# Recognition of a Pantoea eucalypti DUF6388 protein by a nanobody

A helical surface that mixes exposed aliphatic side chains with carboxylates poses two chemical problems at once. A binder must cover the nonpolar patches closely enough to exclude water, while compensating any nearby charge that it desolvates. The DUF6388 family protein from Pantoea eucalypti presented such a surface to a 114-residue nanobody. Nothing here was assayed: all structures and all effects on binding are predictions from a model.

Target sequence, possibly one domain of the protein: MTKKELNYIELGIEEFKKHHPSLVEGLASRAKNEADSLGLGVQEYHEHLILNAYTDKLSKEGIQNILEYHVTKYEKNPVRAREVITEYHKGQADALGMSWEEYKILNRF

Starting nanobody sequence: QVQLVESGGGLVQAEGSLRLSCLVSGDNFETSIIGWYRQAPGKQREFVARIRFLGITTYADSVRGRFTISKDNSKKTLYLQMGSLQPEDTAVYYCRLISTPEYWGQGTQVTVSS

Predicted structure:
């Protein structure tokens, strides 16, 4: 996932953090206690815990395509939104060592 | 419980390529932090690469640009594409689920000859 794609999701994460400060603080304490034994940075693990909590919330709300949800919510230009989603999937195909045509068939893109 | 099974190791010439696989049994593969470590003879085990939820990756400096970590959530399989291999990359490569409790594979040998 590129930095631009993550930026859309990060907007949702920042809004979530703003509305759940006690959860964020509790997860920071958990990250401080656990990260070293896992071989992780404290901030990296804290971000992981927050992301899991946020996406659990989204899943319970019936949201299954996280990137599409955030791009749709925060990108108001529909041509730009489609470009962002398409470039993400092309990047995923490359990371899997898969041609774009194979990827589109397997993922019904 | 979780089991991890590595495959794809072997003997390869310098500048060659290999692709390692790690099949993960158990739940929560997609949302977990999972990665590769390696241990050369007489050395401490070292971090190679990890991937976390949404495909966010982290690499050791020694492999950045040469190795690519990826995963296929539907197959519960972690991959390491290793390119431009050098004799210094010779090691046993381990797959690790980074959790409490942690889980490790038994390792796969990679040997790079000159």
């Amino acid at each position: 996932m590129t930095k631009k794609e993550l930026n859309y999701i990060e907007l949702g994460i920042e809004e979530f953090k703003k509305h759940h400060p006690s959860l964020v603080e509790g997860l920071a304490s958990r990250a401080k206690n656990e990260a070293d034994s896992l071989g992780l940075g404290v901030q990296e693990y804290h971000e992981h815990l927050i992301l899991n909590a946020y996406t659990d919330k989204l899943s319970k709300e019936g949201i299954q395509n996280i990137l599409e949800y955030h791009v749709t919510k925060y990108e108001k230009n529909p041509v730009r939104a489609r470009e962002v989603i398409t470039e993400y999937h092309k990047g995923q195909a490359d990371a899997l060592g898969m041609s774009w045509e194979e990827y589109k068939i397997l993922n019904r893109f | 419980q979780v089991q991890l099974v590595e495959s794809g190791g072997g003997l390869v010439q310098a500048e060659g390529s290999l692709r390692l696989s790690c099949l993960v049994s158990g739940d929560n593969f997609e949302t977990s932090i999972i990665g590769w470590y390696r241990q050369a003879p007489g050395k401490q085990r070292e971090f190679v690469a990890r991937i976390r939820f949404l495909g966010i990756t982290t690499y050791a400096d020694s492999v950045r640009g040469r190795f690519t970590i990826s995963k296929d959530n539907s197959k519960k399989t972690l991959y390491l594409q290793m390119g431009s291999l050098q004799p210094e990359d010779t090691a046993v490569y381990y797959c690790r689920l980074i959790s409490t409790p942690e889980y490790w594979g038994q390792g796969t040998q990679v040997t790079v000859s000159s």

Residues are numbered sequentially along each chain, without an antibody numbering scheme. Every replacement was made in the binder, on the running best, which was initially the starting design.

In the starting complex, the binder's Ile33 in CDR1 lay against the target's Leu40 and His48. In CDR2, Arg50 and Arg52 formed salt bridges with the target's Glu44 and Glu47, respectively, while Phe53 and Leu54 both met its Leu51. In CDR3, Arg96 and Ile98 engaged the region around the target's Leu38.

## 1. I33G/L54V/R96K

Computed scoring of I33G/L54V/R96K against the target placed it far below the running best. The mutant could not be positioned reliably, so its contacts are unknown. Gly33 removed the side chain that had covered the target's Leu40 and His48, Val54 shortened one that had reached Met1, Ile9 and Leu51, and Lys96 replaced the arginine hydrogen-bonded to the Leu38 backbone. Any of these could have contributed.

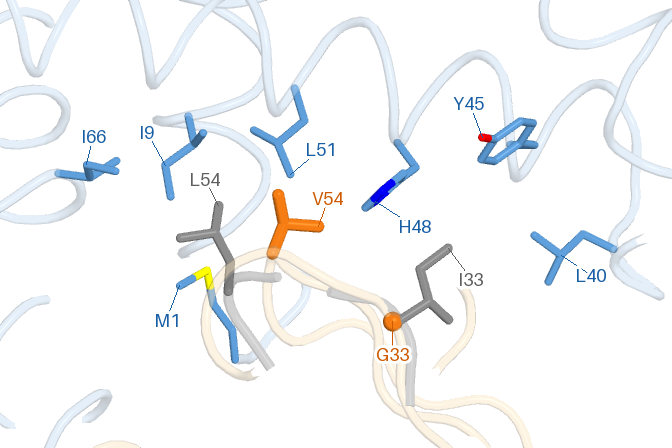
L54V and I33G laid onto the earlier pose, with old side chains gray, new ones orange and target residues, including Ile9, Leu40, His48 and Leu51, blue. These views use one predicted model apiece and draw its polar contacts as dashes; the discussion ignores those that don't recur across predictions.

## 2. L54T/G55Y/T58M

Relative to the running best, L54T/G55Y/T58M greatly weakened the predicted association. No dependable binding geometry emerged. Thr54 brought a hydroxyl to a position facing nonpolar target residues. The binder's Gly55 had made no persistent contact and Thr58 had only grazed the target's Glu44, but enlarging them may have crowded or reshaped CDR2.

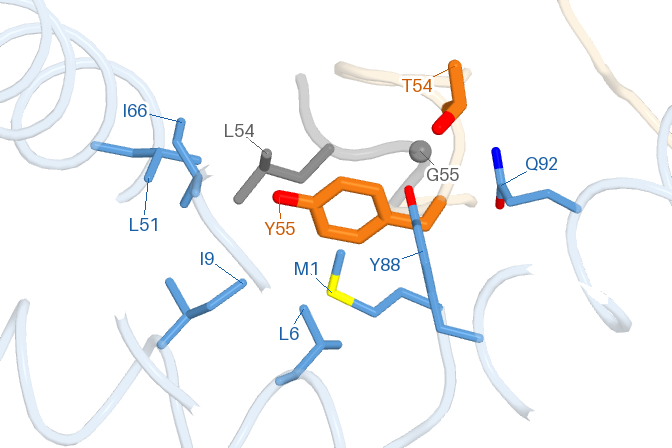
L54T and G55Y laid onto the earlier pose, with target Met1, Ile9, Leu51 and Tyr88.

## 3. R52S/L54Q/R96S

Against the running best, R52S/L54Q/R96S was predicted to be a much poorer binder, and its placement was uncertain. Serine could neither reproduce the salt bridge from Arg52 to the target's Glu47 nor match the reach of Arg96 toward Leu38, and Gln54 made a nonpolar position polar. Removing positive charge opposite an acidic surface was one plausible cost.

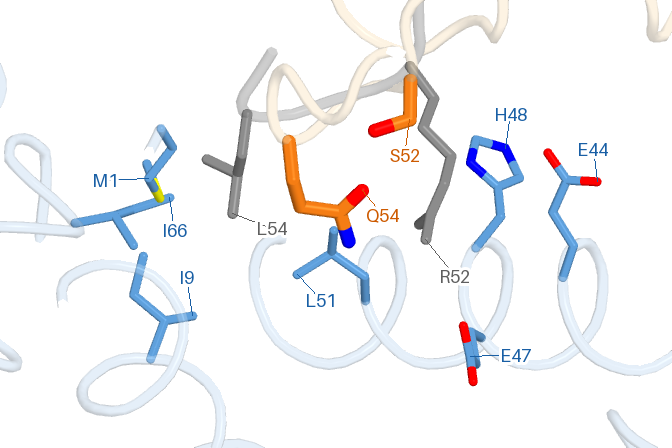
L54Q and R52S laid onto the earlier pose, with target Ile9, Glu44, Glu47 and Leu51.

## 4. E30M/S99D/T100K

What the E30M/S99D/T100K mutant did to predicted binding was improve it, and it became the running best. In CDR1, Met30 reached the target's Met1, where glutamate had found no steady partner. In CDR3, Asp99 gave up serine's marginal contact with Leu38 to lie against the target's His48 and hydrogen-bond with it. Lys100 made no lasting contact.

The binder also settled differently. Its Thr31 gained a backbone hydrogen bond to His48 and contact with Leu51, and Arg52 now paired with Glu44 as well as Glu47, although Leu54 left Ile9. The added nonpolar and polar contacts probably both helped, but no replacement was tested alone.

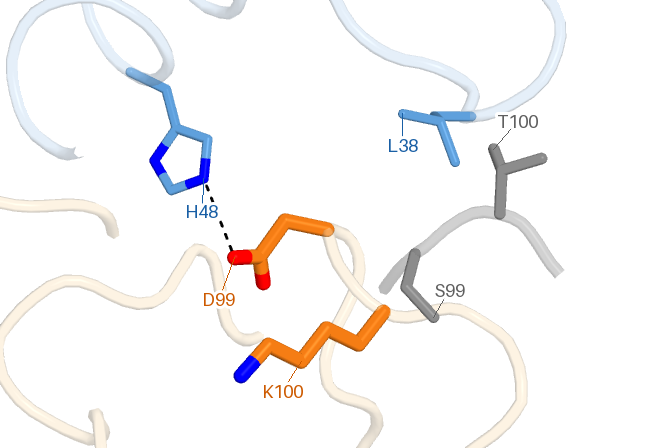
S99D and T100K, with target Leu38 and His48.

## 5. R50N/R52K/F53S

Modelled against the target, R50N/R52K/F53S fell far below the running best and had no well-defined orientation. The binder's Arg50 had touched Leu40, hydrogen-bonded to the Gly39 backbone and paired with Glu44, a range of roles that short, neutral asparagine was unlikely to fill. The mutant also altered the charged group facing Glu44 and Glu47 and removed the ring covering Ile9, Ile13 and Leu51.

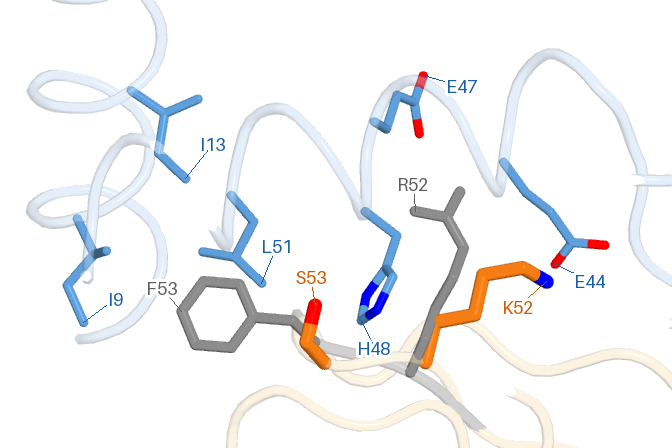
F53S and R52K laid onto the earlier pose, with target Ile9, Ile13, Glu44, Glu47 and Leu51.

## 6. M30G/T31N/R52H

Relative to the running best, M30G/T31N/R52H sharply weakened the computed association. The model offered no trustworthy complex. Gly30 had no side chain for the target's Met1, and Asn31 lacked the methyl group that suited a position beside Leu51. His52, shorter than arginine and mostly uncharged at neutral pH, was probably a poor partner for the target's glutamates.

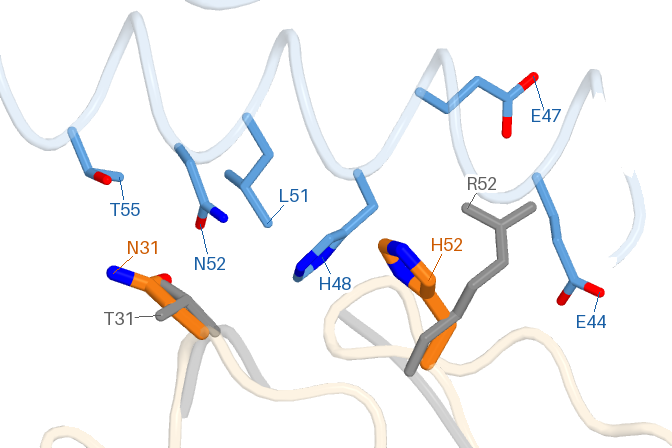
R52H and T31N laid onto the earlier pose, with target Glu44, Glu47, His48 and Leu51.

## 7. I98M

I98M was predicted to leave binding about the same, and the running best was retained. Methionine rested against the target's Leu40 just as isoleucine had. This CDR3 position apparently accepted a flexible nonpolar chain as readily as a branched one.

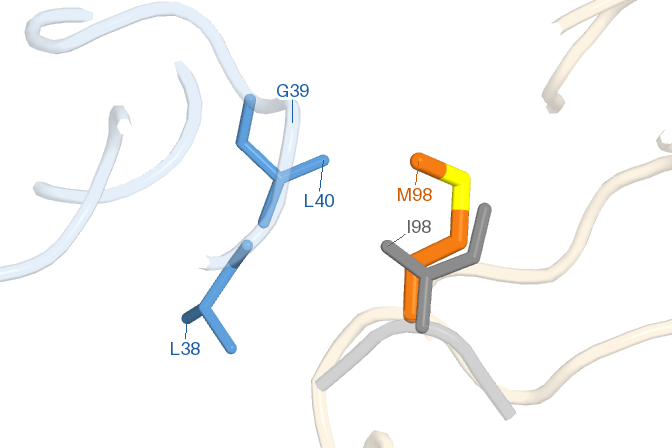
I98M, with target Leu38, Gly39 and Leu40.

## 8. F53E

The computed effect of F53E was to reduce binding greatly from that of the running best. Glu53 kept contact with the target's Leu51 and formed a hydrogen bond to His48, but abandoned Ile9 and Ile13. As the binder moved, its Leu54 took up Met1, Ile9 and Leu51, while Met30 and Thr31 lost nonpolar contacts and Arg52 lost its salt bridge to Glu44. A new hydrogen bond seemingly could not pay for replacing an aromatic ring with a charge at this hydrophobic patch.

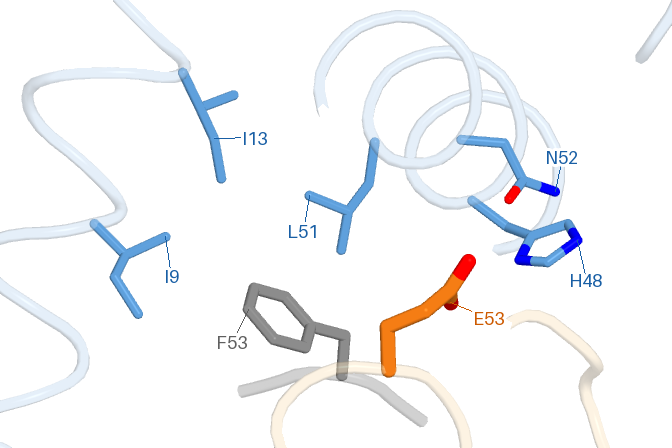
F53E, with target Ile9, Ile13, His48 and Leu51.

## 9. L54G

Computed scoring placed L54G above the running best, and it was carried forward. Leu54 had lain against the target's Leu6 and Glu10, whereas glycine merely brushed Leu6. Lost contact does not itself explain a gain. Glycine may have eased the CDR2 backbone or made room for the neighbouring Phe53, which in this design reached Leu6 as well as Ile9, Ile13 and Leu51.

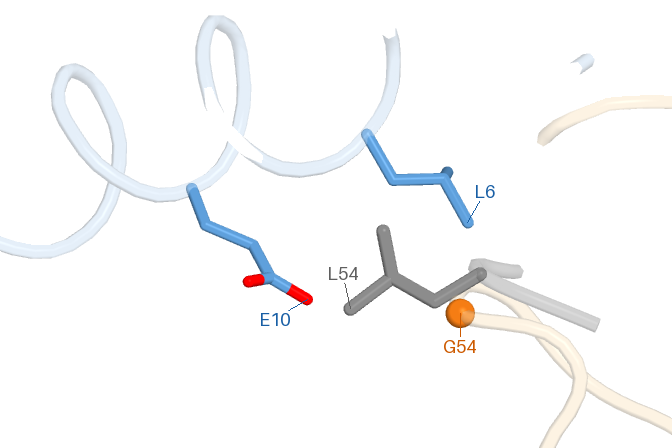
L54G, with target Leu6 and Glu10.

## 10. R52K/F53L/I98L

Relative to the running best, R52K/F53L/I98L greatly weakened the predicted association. Lys52 paired with the target's Glu44 but not Glu47, Leu53 exchanged Ile13 for Met1, and Leu98 stayed on Leu40. The binder changed position, and new contacts, including a hydrogen bond from its Asn28 to the target's Asp56, did not compensate. Each replacement preserved charge or hydrophobicity, which suggests that shape also mattered.

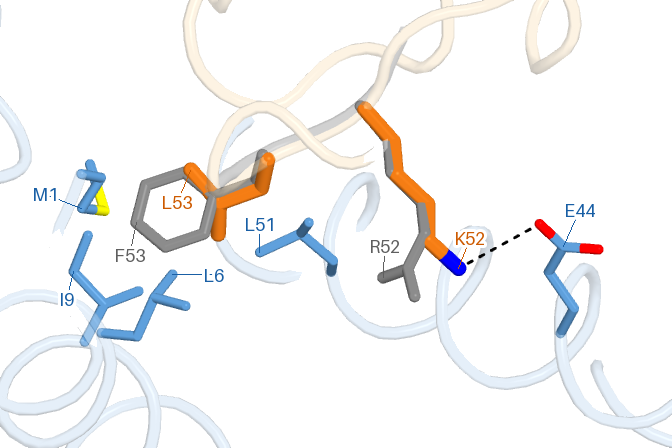
F53L and R52K, with the old binder laid onto the new pose beside target Met1, Leu6, Ile9, Glu44 and Leu51.

## 11. S32G/R50Y/I98K

Against the running best, S32G/R50Y/I98K was predicted to be a far poorer binder. In an altered pose, Tyr50 still touched the target's Leu40, but offered Glu44 a neutral hydrogen bond in place of a salt bridge and lost the Gly39 backbone. Lys98 hydrogen-bonded to the Leu38 backbone while bringing a charge near Leu40. Gly32, like serine, only skimmed His48. The lost ion pair was a plausible cause, though it was not isolated.

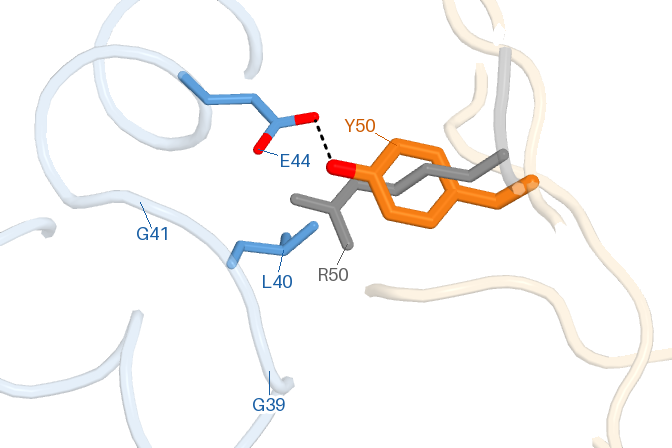
R50Y, with target Gly39, Leu40, Gly41 and Glu44.

## 12. R52K

What R52K alone did to predicted binding was reduce it severely relative to the running best. Lysine maintained the salt bridge with the target's Glu44 but lost Glu47, and the binder's Phe53 slipped off Ile13. Arginine's broad guanidinium group can donate hydrogen bonds in several directions, and probably spanned both carboxylates in a way that a compact ammonium group could not. This loss may also have contributed in the earlier mutants that replaced Arg52.

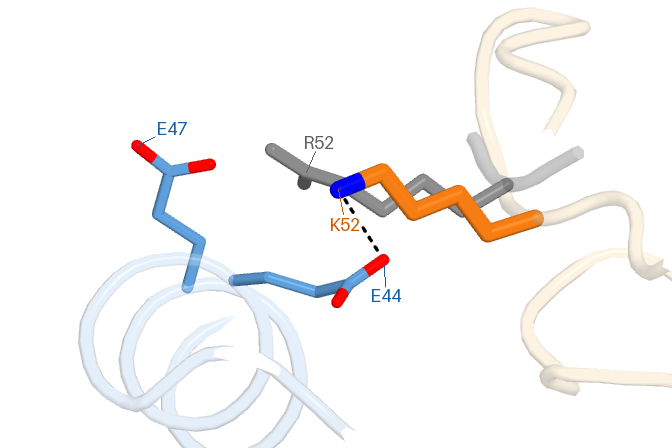
R52K, with target Glu44 and Glu47.

## 13. T31E/G54N/I98K

Modelling placed T31E/G54N/I98K far below the running best, without a credible bound arrangement. Glu31 and Lys98 put charges at positions that had faced the target's Leu51 and Leu40, and Asn54 restored a side chain near Leu6. The cost of desolvating those charges may have contributed.

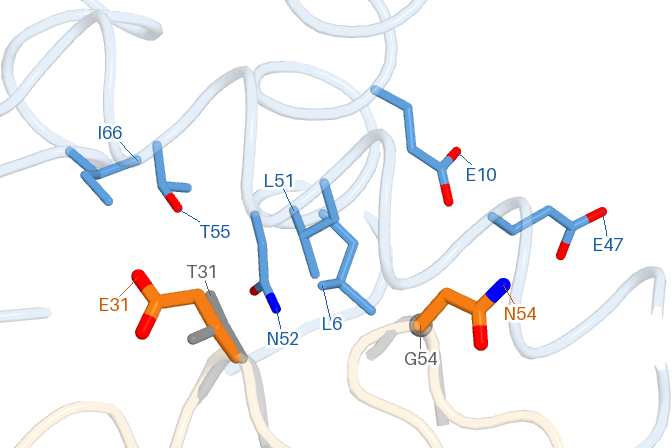
T31E and G54N laid onto the earlier pose, with target Leu6, Glu10, Glu47 and Leu51.

## 14. M30V/I33W/R50H

Relative to the running best, M30V/I33W/R50H weakened the computed association. Trp33 extended from the target's Leu40 and His48 to Glu44 and Tyr45, and the repositioned binder gained a hydrogen bond from its Asp99 to Asn52. However, Val30 kept Met1 without reaching Ile66 as methionine had, and His50 retained only slight contact with Leu40. Arg52 also lost its pairing with Glu44, leaving that carboxylate without a salt bridge, which may have outweighed the wider coverage.

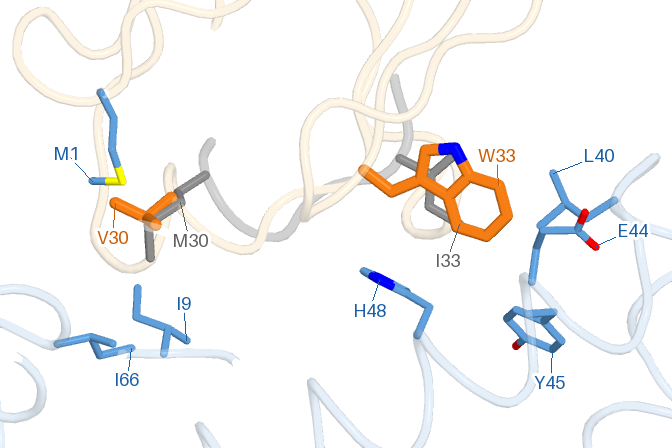
I33W and M30V, with target Met1, Leu40, Glu44, Tyr45, His48 and Ile66.

## 15. T31W/G54F/I98D

T31W/G54F/I98D was predicted to bind much more poorly than the running best. Both rings found partners: Trp31 spread over the target's Leu51, Thr55 and Ile66, and Phe54 met Glu10 and Ile13. The binder's Arg96 also regained the Leu38 backbone. Yet Phe53 lost Ile13, Arg52 lost its salt bridge to Glu44, and Asp98 set a carboxylate against Leu40. The added bulk may have displaced more valuable contacts than it made.

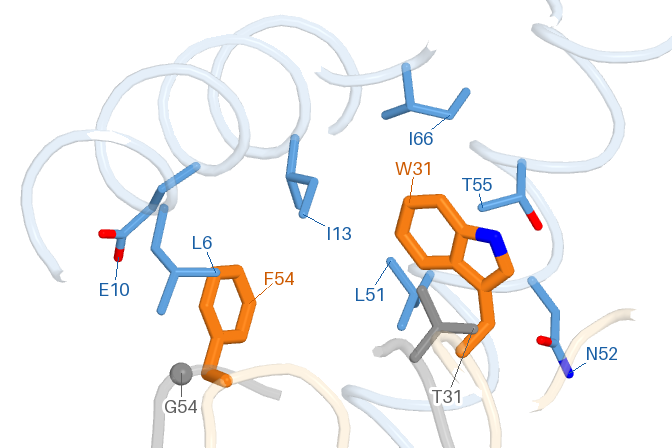
T31W and G54F, with target Glu10, Ile13, Leu51, Thr55 and Ile66.

## 16. S32L/I33M/D99Y

The modelled effect of S32L/I33M/D99Y was a large reduction in binding from the running best. Met33 preserved contact with the target's Leu40 and His48, while Leu32 found no stable partner. Tyr99 lay against His48 without the hydrogen bond that aspartate had made. That loss was the clearest change, but the contacts do not fully explain so large a decline.

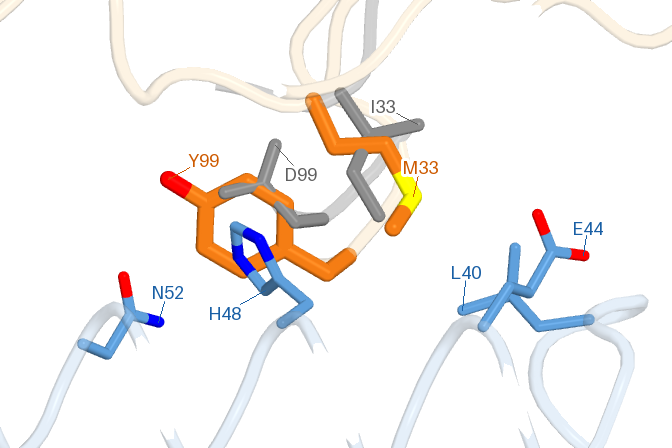
I33M and D99Y, with target Leu40, Glu44, His48 and Asn52.

## 17. M30W/I33R/I98V

Computed scoring put M30W/I33R/I98V far below the running best, and left its position on the target unresolved. Trp30 substituted a rigid ring for the flexible chain beside the target's Met1 and Ile66. Arg33 introduced a charge and Val98 a shorter side chain at positions that had covered Leu40. Poor fit at either patch was possible.

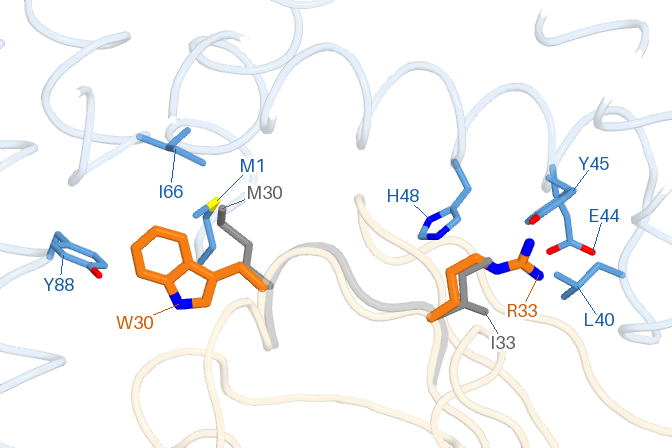
M30W and I33R laid onto the earlier pose, with target Met1, Leu40, His48 and Ile66.

## 18. N28G/M30E/E102D

Relative to the running best, N28G/M30E/E102D weakened the predicted association. Binder positions 28 and 102 had no persistent contact before or after. Glu30 still touched the target's Met1 but lost Ile66, and Phe53 lost Ile13, although the framework's Lys75 gained a hydrogen bond to the backbone of the target's Ala95. The result was consistent with a nonpolar preference at position 30, without isolating it.

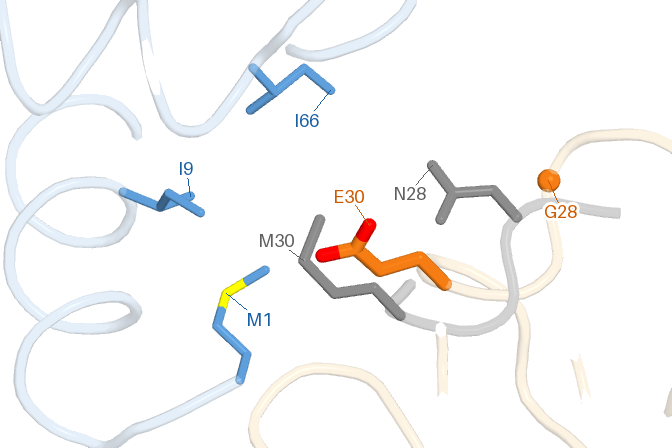
M30E and N28G, with target Met1, Ile9 and Ile66.

## 19. T31I/S32R/I34L

T31I/S32R/I34L was predicted to be a better binder than the running best, and replaced it. Ile31 extended threonine's contact with the target's Leu51 to Asn52 and Thr55, and its backbone hydrogen-bonded to His48. Arg32 only grazed His48, and Leu34, like isoleucine before it, made no steady contact.

Elsewhere, the binder's Ser74 gained a hydrogen bond to Gln92, Arg96 bonded to the Leu38 backbone and Ile98 reached Leu38, while Asp99 lost its packing against His48 but kept the hydrogen bond. Isoleucine retains threonine's branching with more nonpolar surface, making it a plausible contributor, though the replacements were not separated.

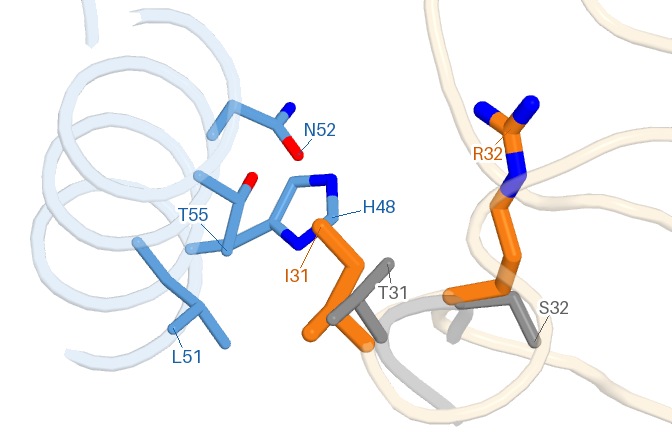
T31I and S32R, with target His48, Leu51, Asn52 and Thr55.

## What the predictions favor at this site

The best design overall combined E30M/S99D/T100K, L54G and T31I/S32R/I34L. It was predicted to bind far better than the start, through a confidently modelled interface.

Final nanobody sequence: QVQLVESGGGLVQAEGSLRLSCLVSGDNFMIRILGWYRQAPGKQREFVARIRFGGITTYADSVRGRFTISKDNSKKTLYLQMGSLQPEDTAVYYCRLIDKPEYWGQGTQVTVSS

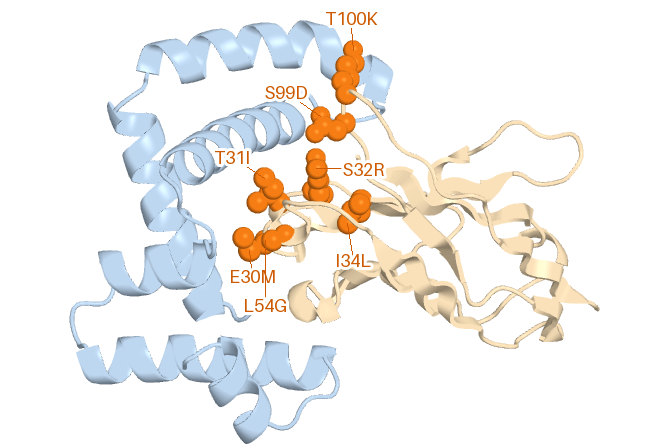
The whole final complex, with the target pale blue, the binder pale orange and side chains that differ from the start as orange spheres.

The predictions favor arginine opposite the target's acidic pair. The binder's Arg52 bridged Glu44 and Glu47, and even lysine failed to substitute. Arg50 joined Glu44, Leu40 and the Gly39 backbone, and every mutant lacking it fared worse, though all carried other replacements.

On the hydrophobic face, they favor Phe53 over the target's Leu6, Ile9, Ile13 and Leu51, with glycine rather than leucine beside it at position 54. With less direct evidence, they favor flexible Met30 against Met1, Ile9 and Ile66, and branched Ile31 against Leu51, Asn52 and Thr55. The target's Leu40 was well served by medium-sized nonpolar side chains, Ile33 and either isoleucine or methionine at position 98.

Polar contacts completed the predicted interface: the binder's Asp99 and Ile31 backbone bonded to His48, Arg96 to the Leu38 backbone, Lys100 to Ser37 and Ser74 to Gln92. The predictions argue against shortening or neutralizing the CDR2 arginines, placing charges against the nonpolar patches, and adding bulk that gains contact at the expense of the salt bridges or the seating of Phe53.